Biochemist: What surface does this nanobody cover on its target, the TfoX N-terminal domain-containing protein from Asticcacaulis?

The target sequence is MAYSDVTAMKVRDALGAVDISEKQMMGGLVFLINGNMTVSIKTLKTGVEQFMFRPGKDREDEALTIPGTRPMIHGGRRMTGFLFIDADDCDDVAFTQLLTMSRGFALLLPPK

The starting nanobody is QVQLVESGGGLVQPGRSLRLSCAASGYLSDYFLVAWYRQAPGKQRELVASITDVGDTNYADSVKGRFTISRDNGKNTVYLQMNSLKPEDTAVYYCNVFGSDYWGQGTQVTVSS

Here is the predicted structure of the unmutated complex.
């Protein structure tokens, strides 16, 4: 399991008082609102710390205007609604924008 | 970590259908992306179809219009409906959740005249 405790605390603080759970999976730490994946953090084998945010399909193009973001590619195909950004590229403004979009999307989903 | 068991494979004639099942031992709803893959002898494993927890799907070009992926979180199962099967669909089929290094034994599909 590879993720930064400091980065995990930053995400916890920013998510606030919503119903949050955390699970160690996908090689990192996943944050869930009402059981719905919202954001995850992972330190890659290269040492690079990476966020995955879930702004959702409707806000993905807006989120991808933020420098350093990349669409999620799986099996050579774009998985809409998700994106990656390296922590070194994710300043406080970008972090707040991406987390706000992802939190908003997760709150629209039915609780799990 | 979730364990996944594939079933429903078999030997069928071209043009026929099969329905594969992927049963999970853990809570499948915890995973935002589940996918079916296949591996033919001498080839690399390739993505066949994927489905998110909100129902968004993707398909390999070779199976579009013929295969349908679906998930039933209440039954903790993902399905692959395979119509109009062709000999080139012959492979071992696997399911997995995104980010897992665990792979089951898969289920063999053989399409032969």
């Amino acid at each position: 399991m590879a993720y930064s405790d400091v980065t995990a605390m930053k995400v916890r603080d920013a998510l606030g008082a919503v119903d949050i759970s955390e699970k160690q999976m996908m090689g990192g730490l996943v944050f869930l609102i009402n059981g719905n994946m919202t954001v995850s953090i992972k330190t890659l084998k290269t040492g690079v710390e990476q966020f995955m945010f879930r702004p959702g399909k409707d806000r993905e193009d807006e989120a991808l205007t933020i420098p350093g973001t990349r669409p999620m590619i799986h099996g050579g195909r774009r998985m809409t609604g998700f994106l990656f950004i390296d922590a070194d590229d994710c300043d406080d403004v970008a972090f707040t924008q991406l987390l706000t979009m992802s939190r908003g999307f997760a709150l629209l989903l039915p609780p799990k | 970590q979730v364990q996944l068991v594939e079933s429903g494979g078999g030997l069928v004639q071209p043009g026929r259908s099969l329905r594969l099942s992927c049963a999970a031992s853990g809570y499948l709803s915890d995973y935002f992306l589940v996918a079916w893959y296949r591996q033919a002898p001498g080839k690399q494993r390739e993505l066949v179809a994927s489905i998110t927890d909100v129902g968004d799907t993707n398909y390999a070009d070779s199976v579009k219009g013929r295969f349908t992926i679906s998930r039933d979180n209440g039954k903790n199962t993902v399905y692959l409906q395979m119509n109009s099967l062709k000999p080139e669909d012959t492979a071992v089929y696997y399911c997995n959740v995104f980010g897992s290094d665990y792979w089951g034994q898969g289920t063999q599909v053989t399409v032969s005249s």

Structural biologist: It covers a methionine-rich hydrophobic patch bordered by lysines and arginines. Numbering sequentially along each chain, with no antibody scheme, binder F32 and F98 lie on the patch, while binder D30, D53, D56 and D61 pair with the basic rim. All the structures and binding effects here are computed, and none is measured. Each round starts from the best design so far, the parent sequence.

Biochemist: What does G99N do in the binder's CDR3?

Structural biologist: It scores level with the parent sequence, which stays. Glycine only grazes target M26, whereas asparagine rests against it and hydrogen bonds to its backbone. The added contact brings no predicted advantage.

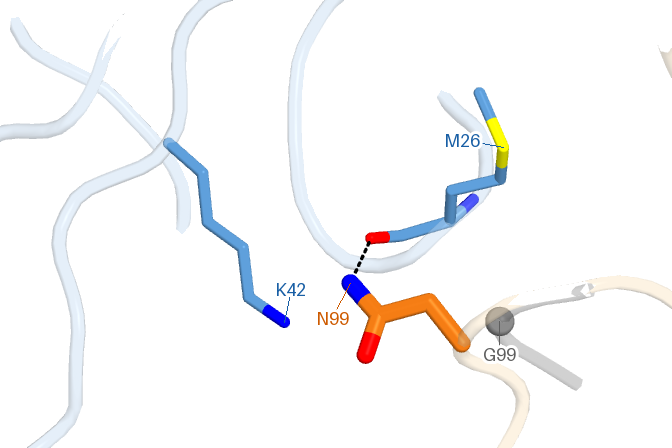
G99N near target M26 and K42, with the old side chain gray, the new one orange and target residues blue. Here and below, any dashes link polar atoms that lie close in one sampled model; the text counts only contacts that most of the models share.

Biochemist: And F32Y in CDR1 with F98L in CDR3?

Structural biologist: That is a predicted loss. In the parent sequence, F32 nestles among target M26, M37, M52, M72 and F82, and F98 meets M26, M72 and H74. The variant cannot be placed reliably. A hydroxyl in oily surroundings or the removal of a ring could each be responsible.

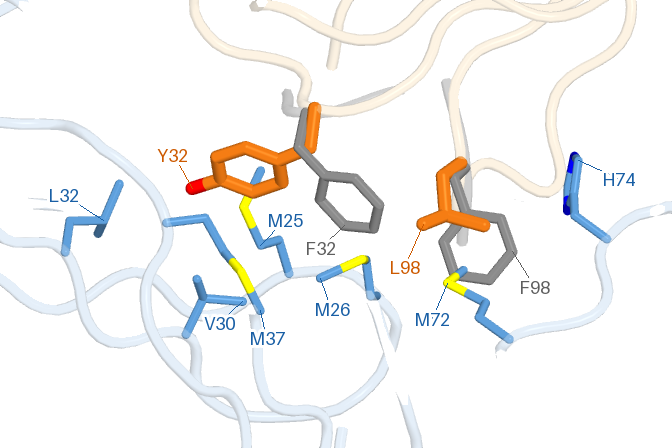
F32Y and F98L with target residues including M26, M37, M72 and H74.

Biochemist: How does S29T fare in CDR1?

Structural biologist: It makes no appreciable difference, so serine stays. Either residue hydrogen bonds to target K112 through its backbone, which may explain the tolerance. Binder D30 stops packing against target K23, at no evident cost.

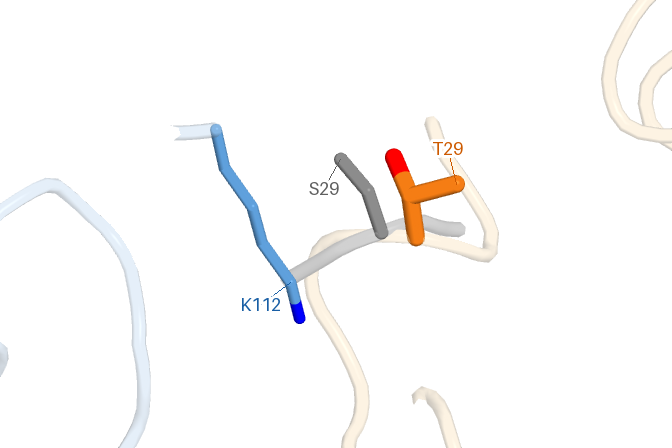
S29T beside target K112.

Biochemist: What about D53I and Y59F, both in CDR2?

Structural biologist: The pair scores far below the parent sequence. D53 forms salt bridges with target R54 and K112, which isoleucine cannot do, while Y59 binds target R77 through a backbone that phenylalanine shares. I suspect the lost charge, but the changes come together and the variant's placement is uncertain.

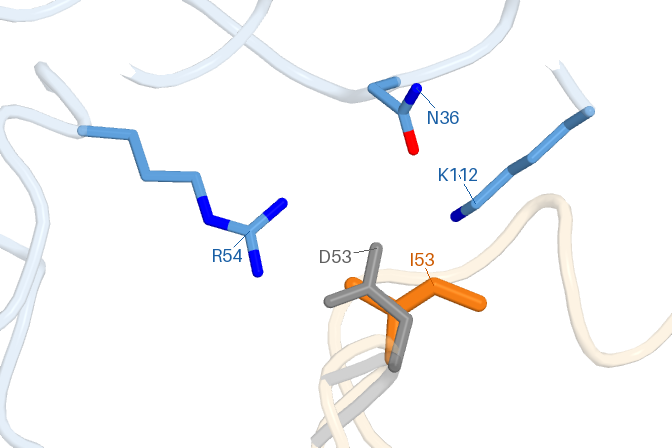
D53I, laid onto the earlier design's pose, with target N36, R54 and K112.

Biochemist: Suppose Y31E in CDR1 comes with D56W in CDR2?

Structural biologist: The predicted loss is large. Y31 normally lies against target M25, and D56 pairs with target K57. The changes put a charge where a ring meets methionine and a bulky ring where a salt bridge forms. With no dependable model of the complex, either could be at fault.

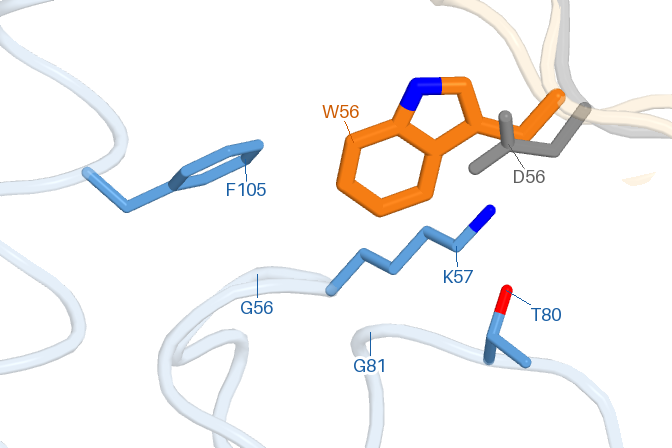
D56W with target residues including K57, T80 and F105.

Biochemist: What happens with G99V?

Structural biologist: It scores below the parent sequence. Valine, like glycine, only brushes target M26, so the contacts don't explain the result. Its branched side chain may restrict a loop shape that glycine and asparagine both allow.

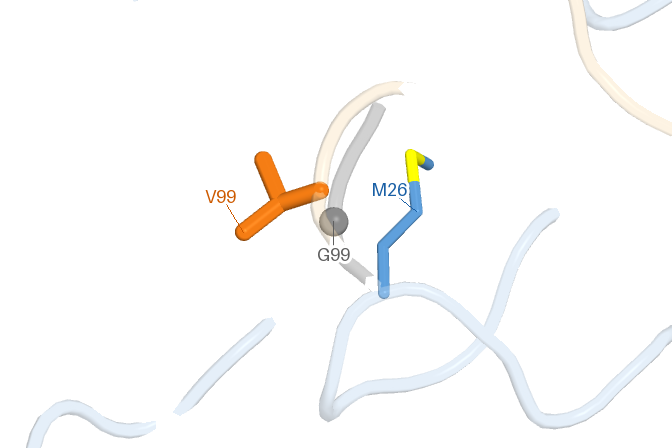
G99V beside target M26.

Biochemist: And F32Y together with G99I?

Structural biologist: That round gives a large predicted loss. No trustworthy pose emerges to compare with F32 in the hydrophobic patch and G99 at the edge of target M26. Isoleucine branches near the backbone as valine does, so it might strain the loop, though tyrosine may contribute too.

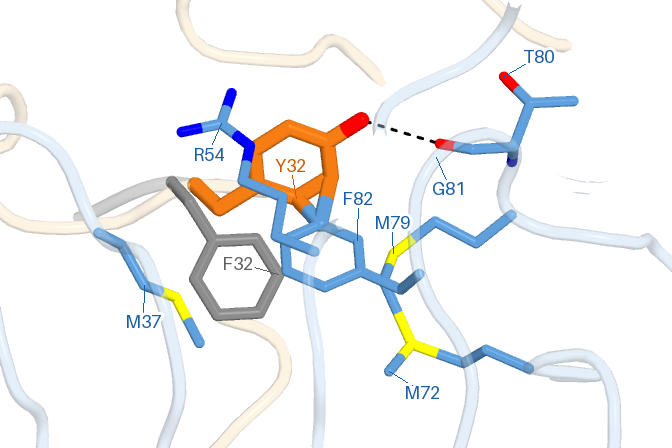
F32Y with target residues including M37, M72, M79 and F82.

Biochemist: What does Y59G do?

Structural biologist: It scores about the same and is not kept. The backbone hydrogen bond to target R77 survives removal of the whole ring, and binder N58 gains one to the backbone of target R78. The tyrosine side chain therefore looks dispensable for predicted binding.

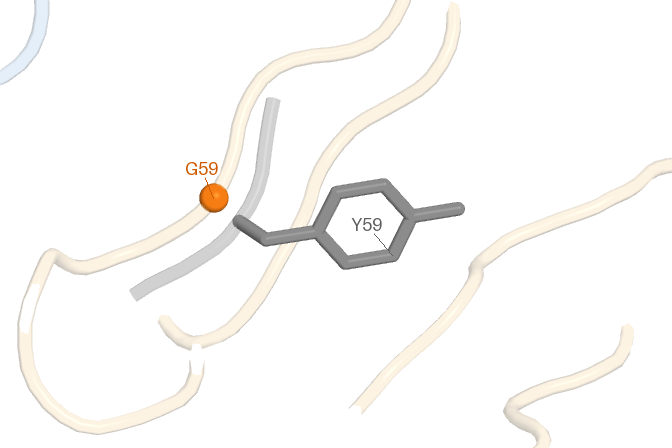
Y59G, with no target residue close enough to be drawn.

Biochemist: And Y59R at the same position?

Structural biologist: Again there is neither a predicted gain nor a loss, and tyrosine stays. The backbone bond to target R77 gives way to a glancing contact, suggesting that even this bond contributes little.

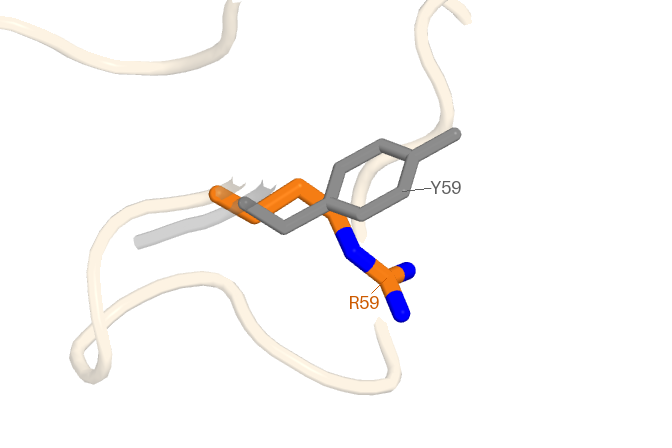
Y59R, with no target residue near enough to show.

Biochemist: How about F32Y with D56T?

Structural biologist: Together they score far below the parent sequence. Threonine removes the charge that pairs with target K57, and tyrosine adds a hydroxyl to the ring among the methionines. The new contacts cannot be modelled with confidence. Each variant carrying F32Y loses, which casts suspicion on it, but it always has a companion change.

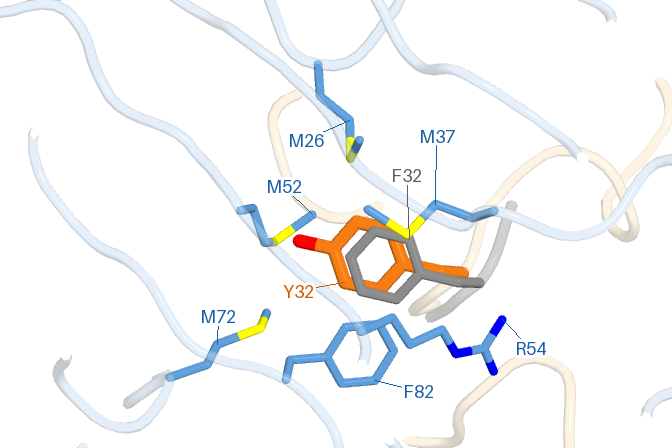
F32Y with target M26, M37, M52, R54, M72 and F82.

Biochemist: What about F32I alone?

Structural biologist: It scores above the parent sequence and is carried forward. Isoleucine keeps the contacts with target M26, M37, M52 and F82 but gives up M72, and binder D30 no longer packs against target K23. The patch apparently needs no aromatic ring here, and a compact, branched hydrocarbon may fit better among its flexible methionines.

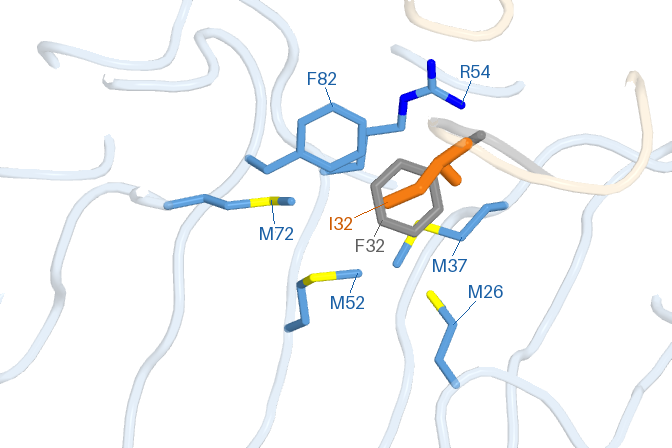
F32I with target M26, M37, M52, R54, M72 and F82.

Biochemist: With I32 in place, what does Y31F do?

Structural biologist: It brings a predicted loss. Tyrosine leans on target M25, but phenylalanine finds no stable contact, and new packing between binder Y37 and target H74 does not compensate. The hydroxyl may help position the ring, although no hydrogen bond from it to the target is modelled.

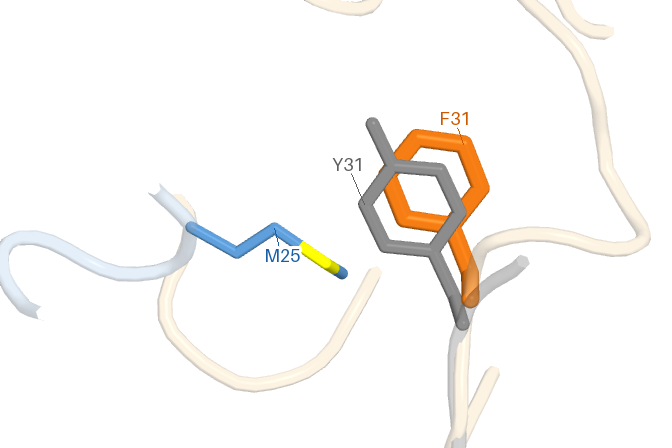
Y31F beside target M25.

Biochemist: How does N58M fare in CDR2?

Structural biologist: The result is roughly a tie, so it is set aside. In the current parent sequence, N58 lies against target R77. Methionine reaches target M79 as well, but binder F98 loses its packing with target H74, and the effects may cancel.

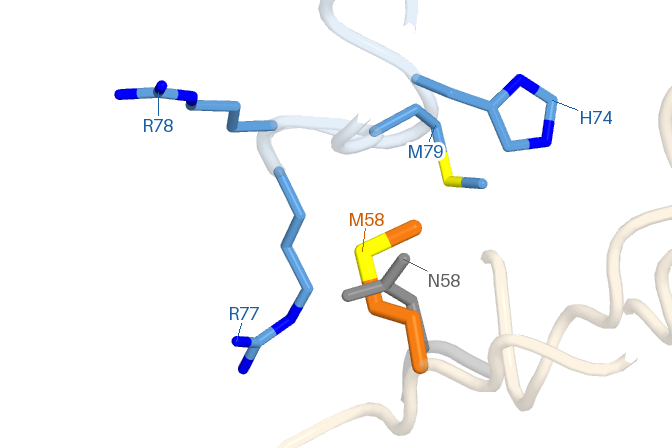
N58M with target H74, R77, R78 and M79.

Biochemist: And N58D?

Structural biologist: It also scores level, and asparagine stays. Aspartate keeps the packing against target R77 and adds a salt bridge to it, while binder I32 picks up target M79. A surface ion pair may only repay the cost of displacing water from its charges.

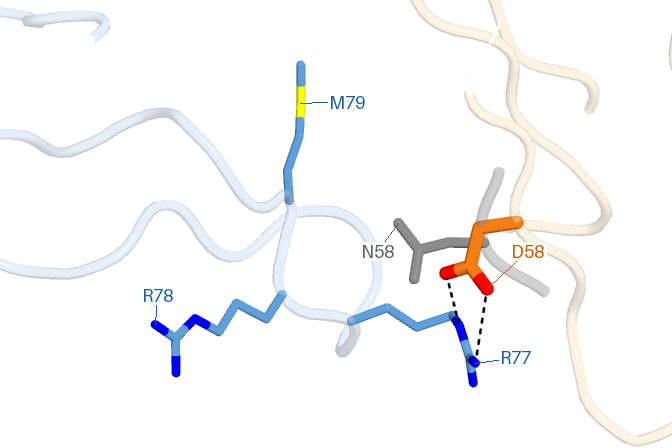
N58D with target R77, R78 and M79.

Biochemist: What comes of G99P?

Structural biologist: A large predicted loss. Glycine just skims target M26 and G27, while proline presses against M25 and M26. Binder I32 gains target M79, but binder F98 loses M26, and framework L47 loses H74. Proline's rigid backbone probably reshapes the loop at its neighbours' expense.

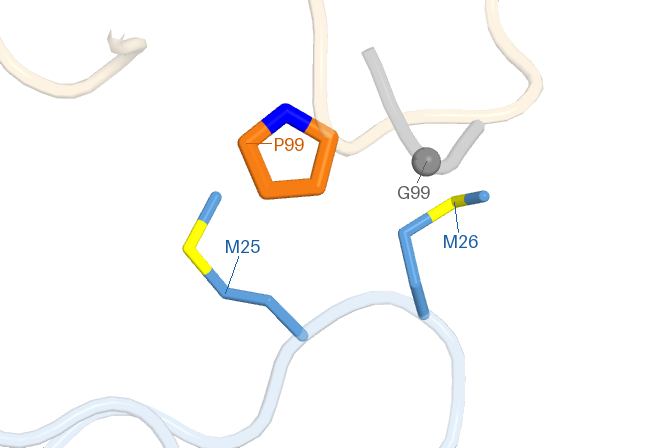
G99P beside target M25 and M26.

Biochemist: And Y31R combined with F98L?

Structural biologist: This variant scores far below the parent sequence. It removes the Y31 ring from target M25 and the F98 ring from target M26, M52, M72 and H74, and it has no reliable placement. Lost aromatic packing is a plausible cause, but I cannot divide the blame.

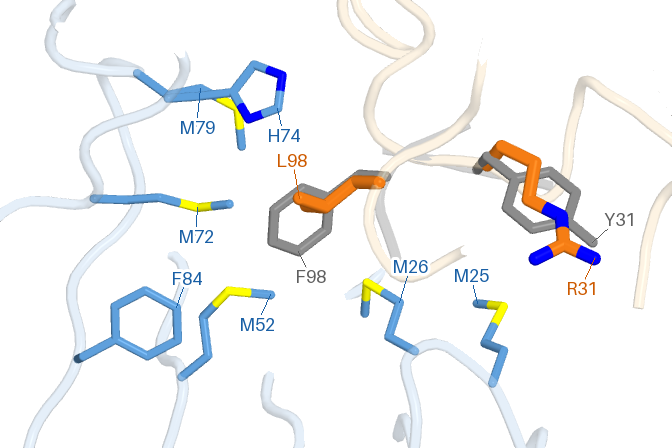
F98L and Y31R with target residues including M25, M26, M52, M72 and H74.

Biochemist: What about D30E in CDR1 with T52Q in CDR2?

Structural biologist: That is a predicted gain, and both enter the parent sequence. E30 preserves the salt bridge to target K23. T52 scarcely reaches target M79, whereas the longer glutamine hydrogen bonds to target T80, including its backbone. Binder D56 also gains a bond to T80. Binder I32 and F98 pick up M79, while I32 loses target M26 and binder L33 loses target H74. The bonds around T80 are a tempting explanation, but neither change is tested alone.

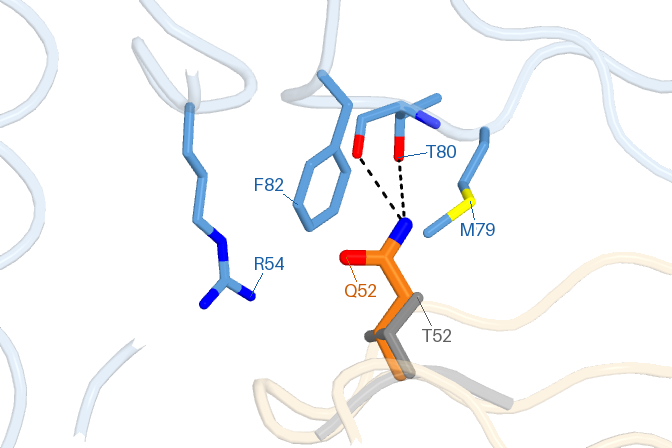
T52Q with target R54, M79, T80 and F82.

Biochemist: What does F98Y do on that background?

Structural biologist: It scores above the parent sequence and is kept. Both rings contact target M26 and H74, but tyrosine trades M79 for M72. Binder I32 shifts from M79 back to M26, binder L33 regains H74, and binder N58 hydrogen bonds to target R77. The new hydroxyl has no modelled bond to the target, so the benefit may come from better seating of the whole interface.

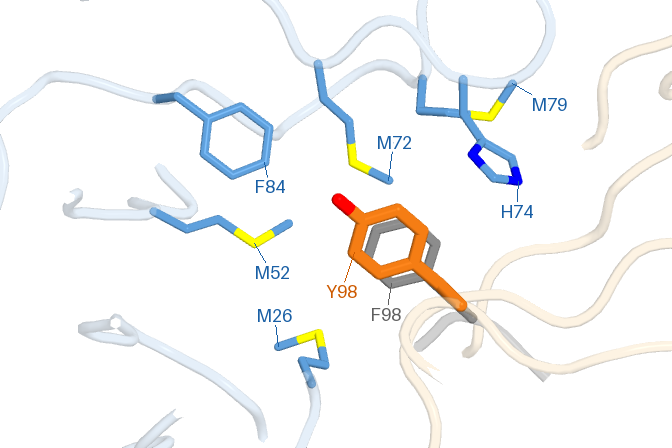
F98Y with target M26, M52, M72, H74, M79 and F84.

Biochemist: How about I32V with G99Y?

Structural biologist: The predicted loss is large, and neither is kept. The shorter valine holds target M37 and F82 and adds M79, but lets go of M26 and M52. Tyrosine spreads over target M26, G27 and K42, where glycine hardly meets M26. Binder N58 loses its bond to target R77 and its packing with M79. An underfilled patch, a crowded loop or both could be responsible.

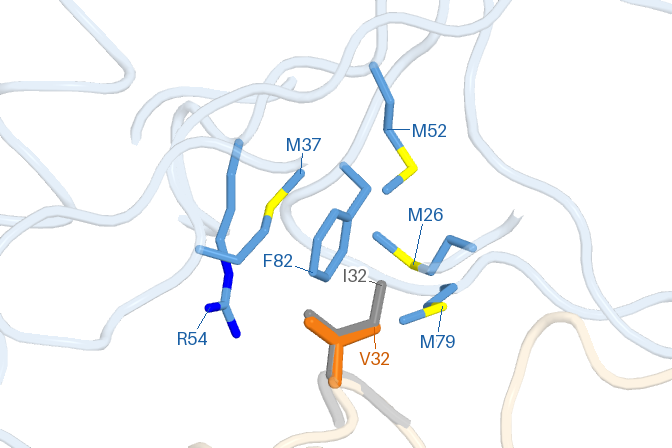
I32V with target M26, M37, M52, R54, M79 and F82.

Biochemist: Which design comes out best overall?

Structural biologist: The one carrying D30E, F32I, T52Q and F98Y, which scores far above the start and has a confidently predicted interface.

Its sequence is QVQLVESGGGLVQPGRSLRLSCAASGYLSEYILVAWYRQAPGKQRELVASIQDVGDTNYADSVKGRFTISRDNGKNTVYLQMNSLKPEDTAVYYCNVYGSDYWGQGTQVTVSS

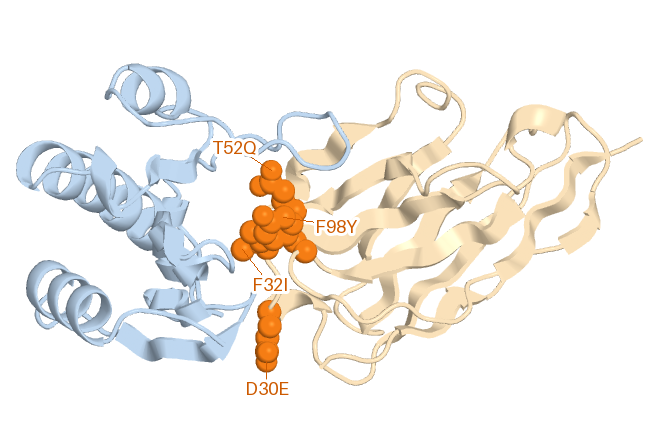
The whole final complex, with the target pale blue, the binder pale orange and the side chains that differ from the start as orange spheres.

Biochemist: So what does this target want from a binder?

Structural biologist: The predictions favor a well-fitted hydrophobic center. At binder position 32, isoleucine is preferred to phenylalanine against target M26, M37, M52 and F82. Tyrosine is preferred to phenylalanine both at 98, against target M26, M72 and H74, and at 31, against M25. Binder L33, Y37 and L47 also surround H74, though no round tests them.

Around that center, the favored design offers acids to the basic rim: binder E30 to target K23, D53 to R54 and K112, and D61 to R77. Binder Q52 and D56 supply hydrogen bonds to target T80. The individual worth of these polar contacts is less certain, since no change isolates them. Binder positions 29, 58 and 59 tolerate the substitutions tried, without benefit.

The predictions argue against valine or proline at binder position 99, where glycine or asparagine serves. Paired changes also suggest avoiding isoleucine or tyrosine there, tyrosine or valine at 32, leucine at 98, a charge at 31, and loss of the acids at 53 and 56. An added contact alone is no assurance of a predicted gain, so judge each side chain by how the surrounding interface fits with it.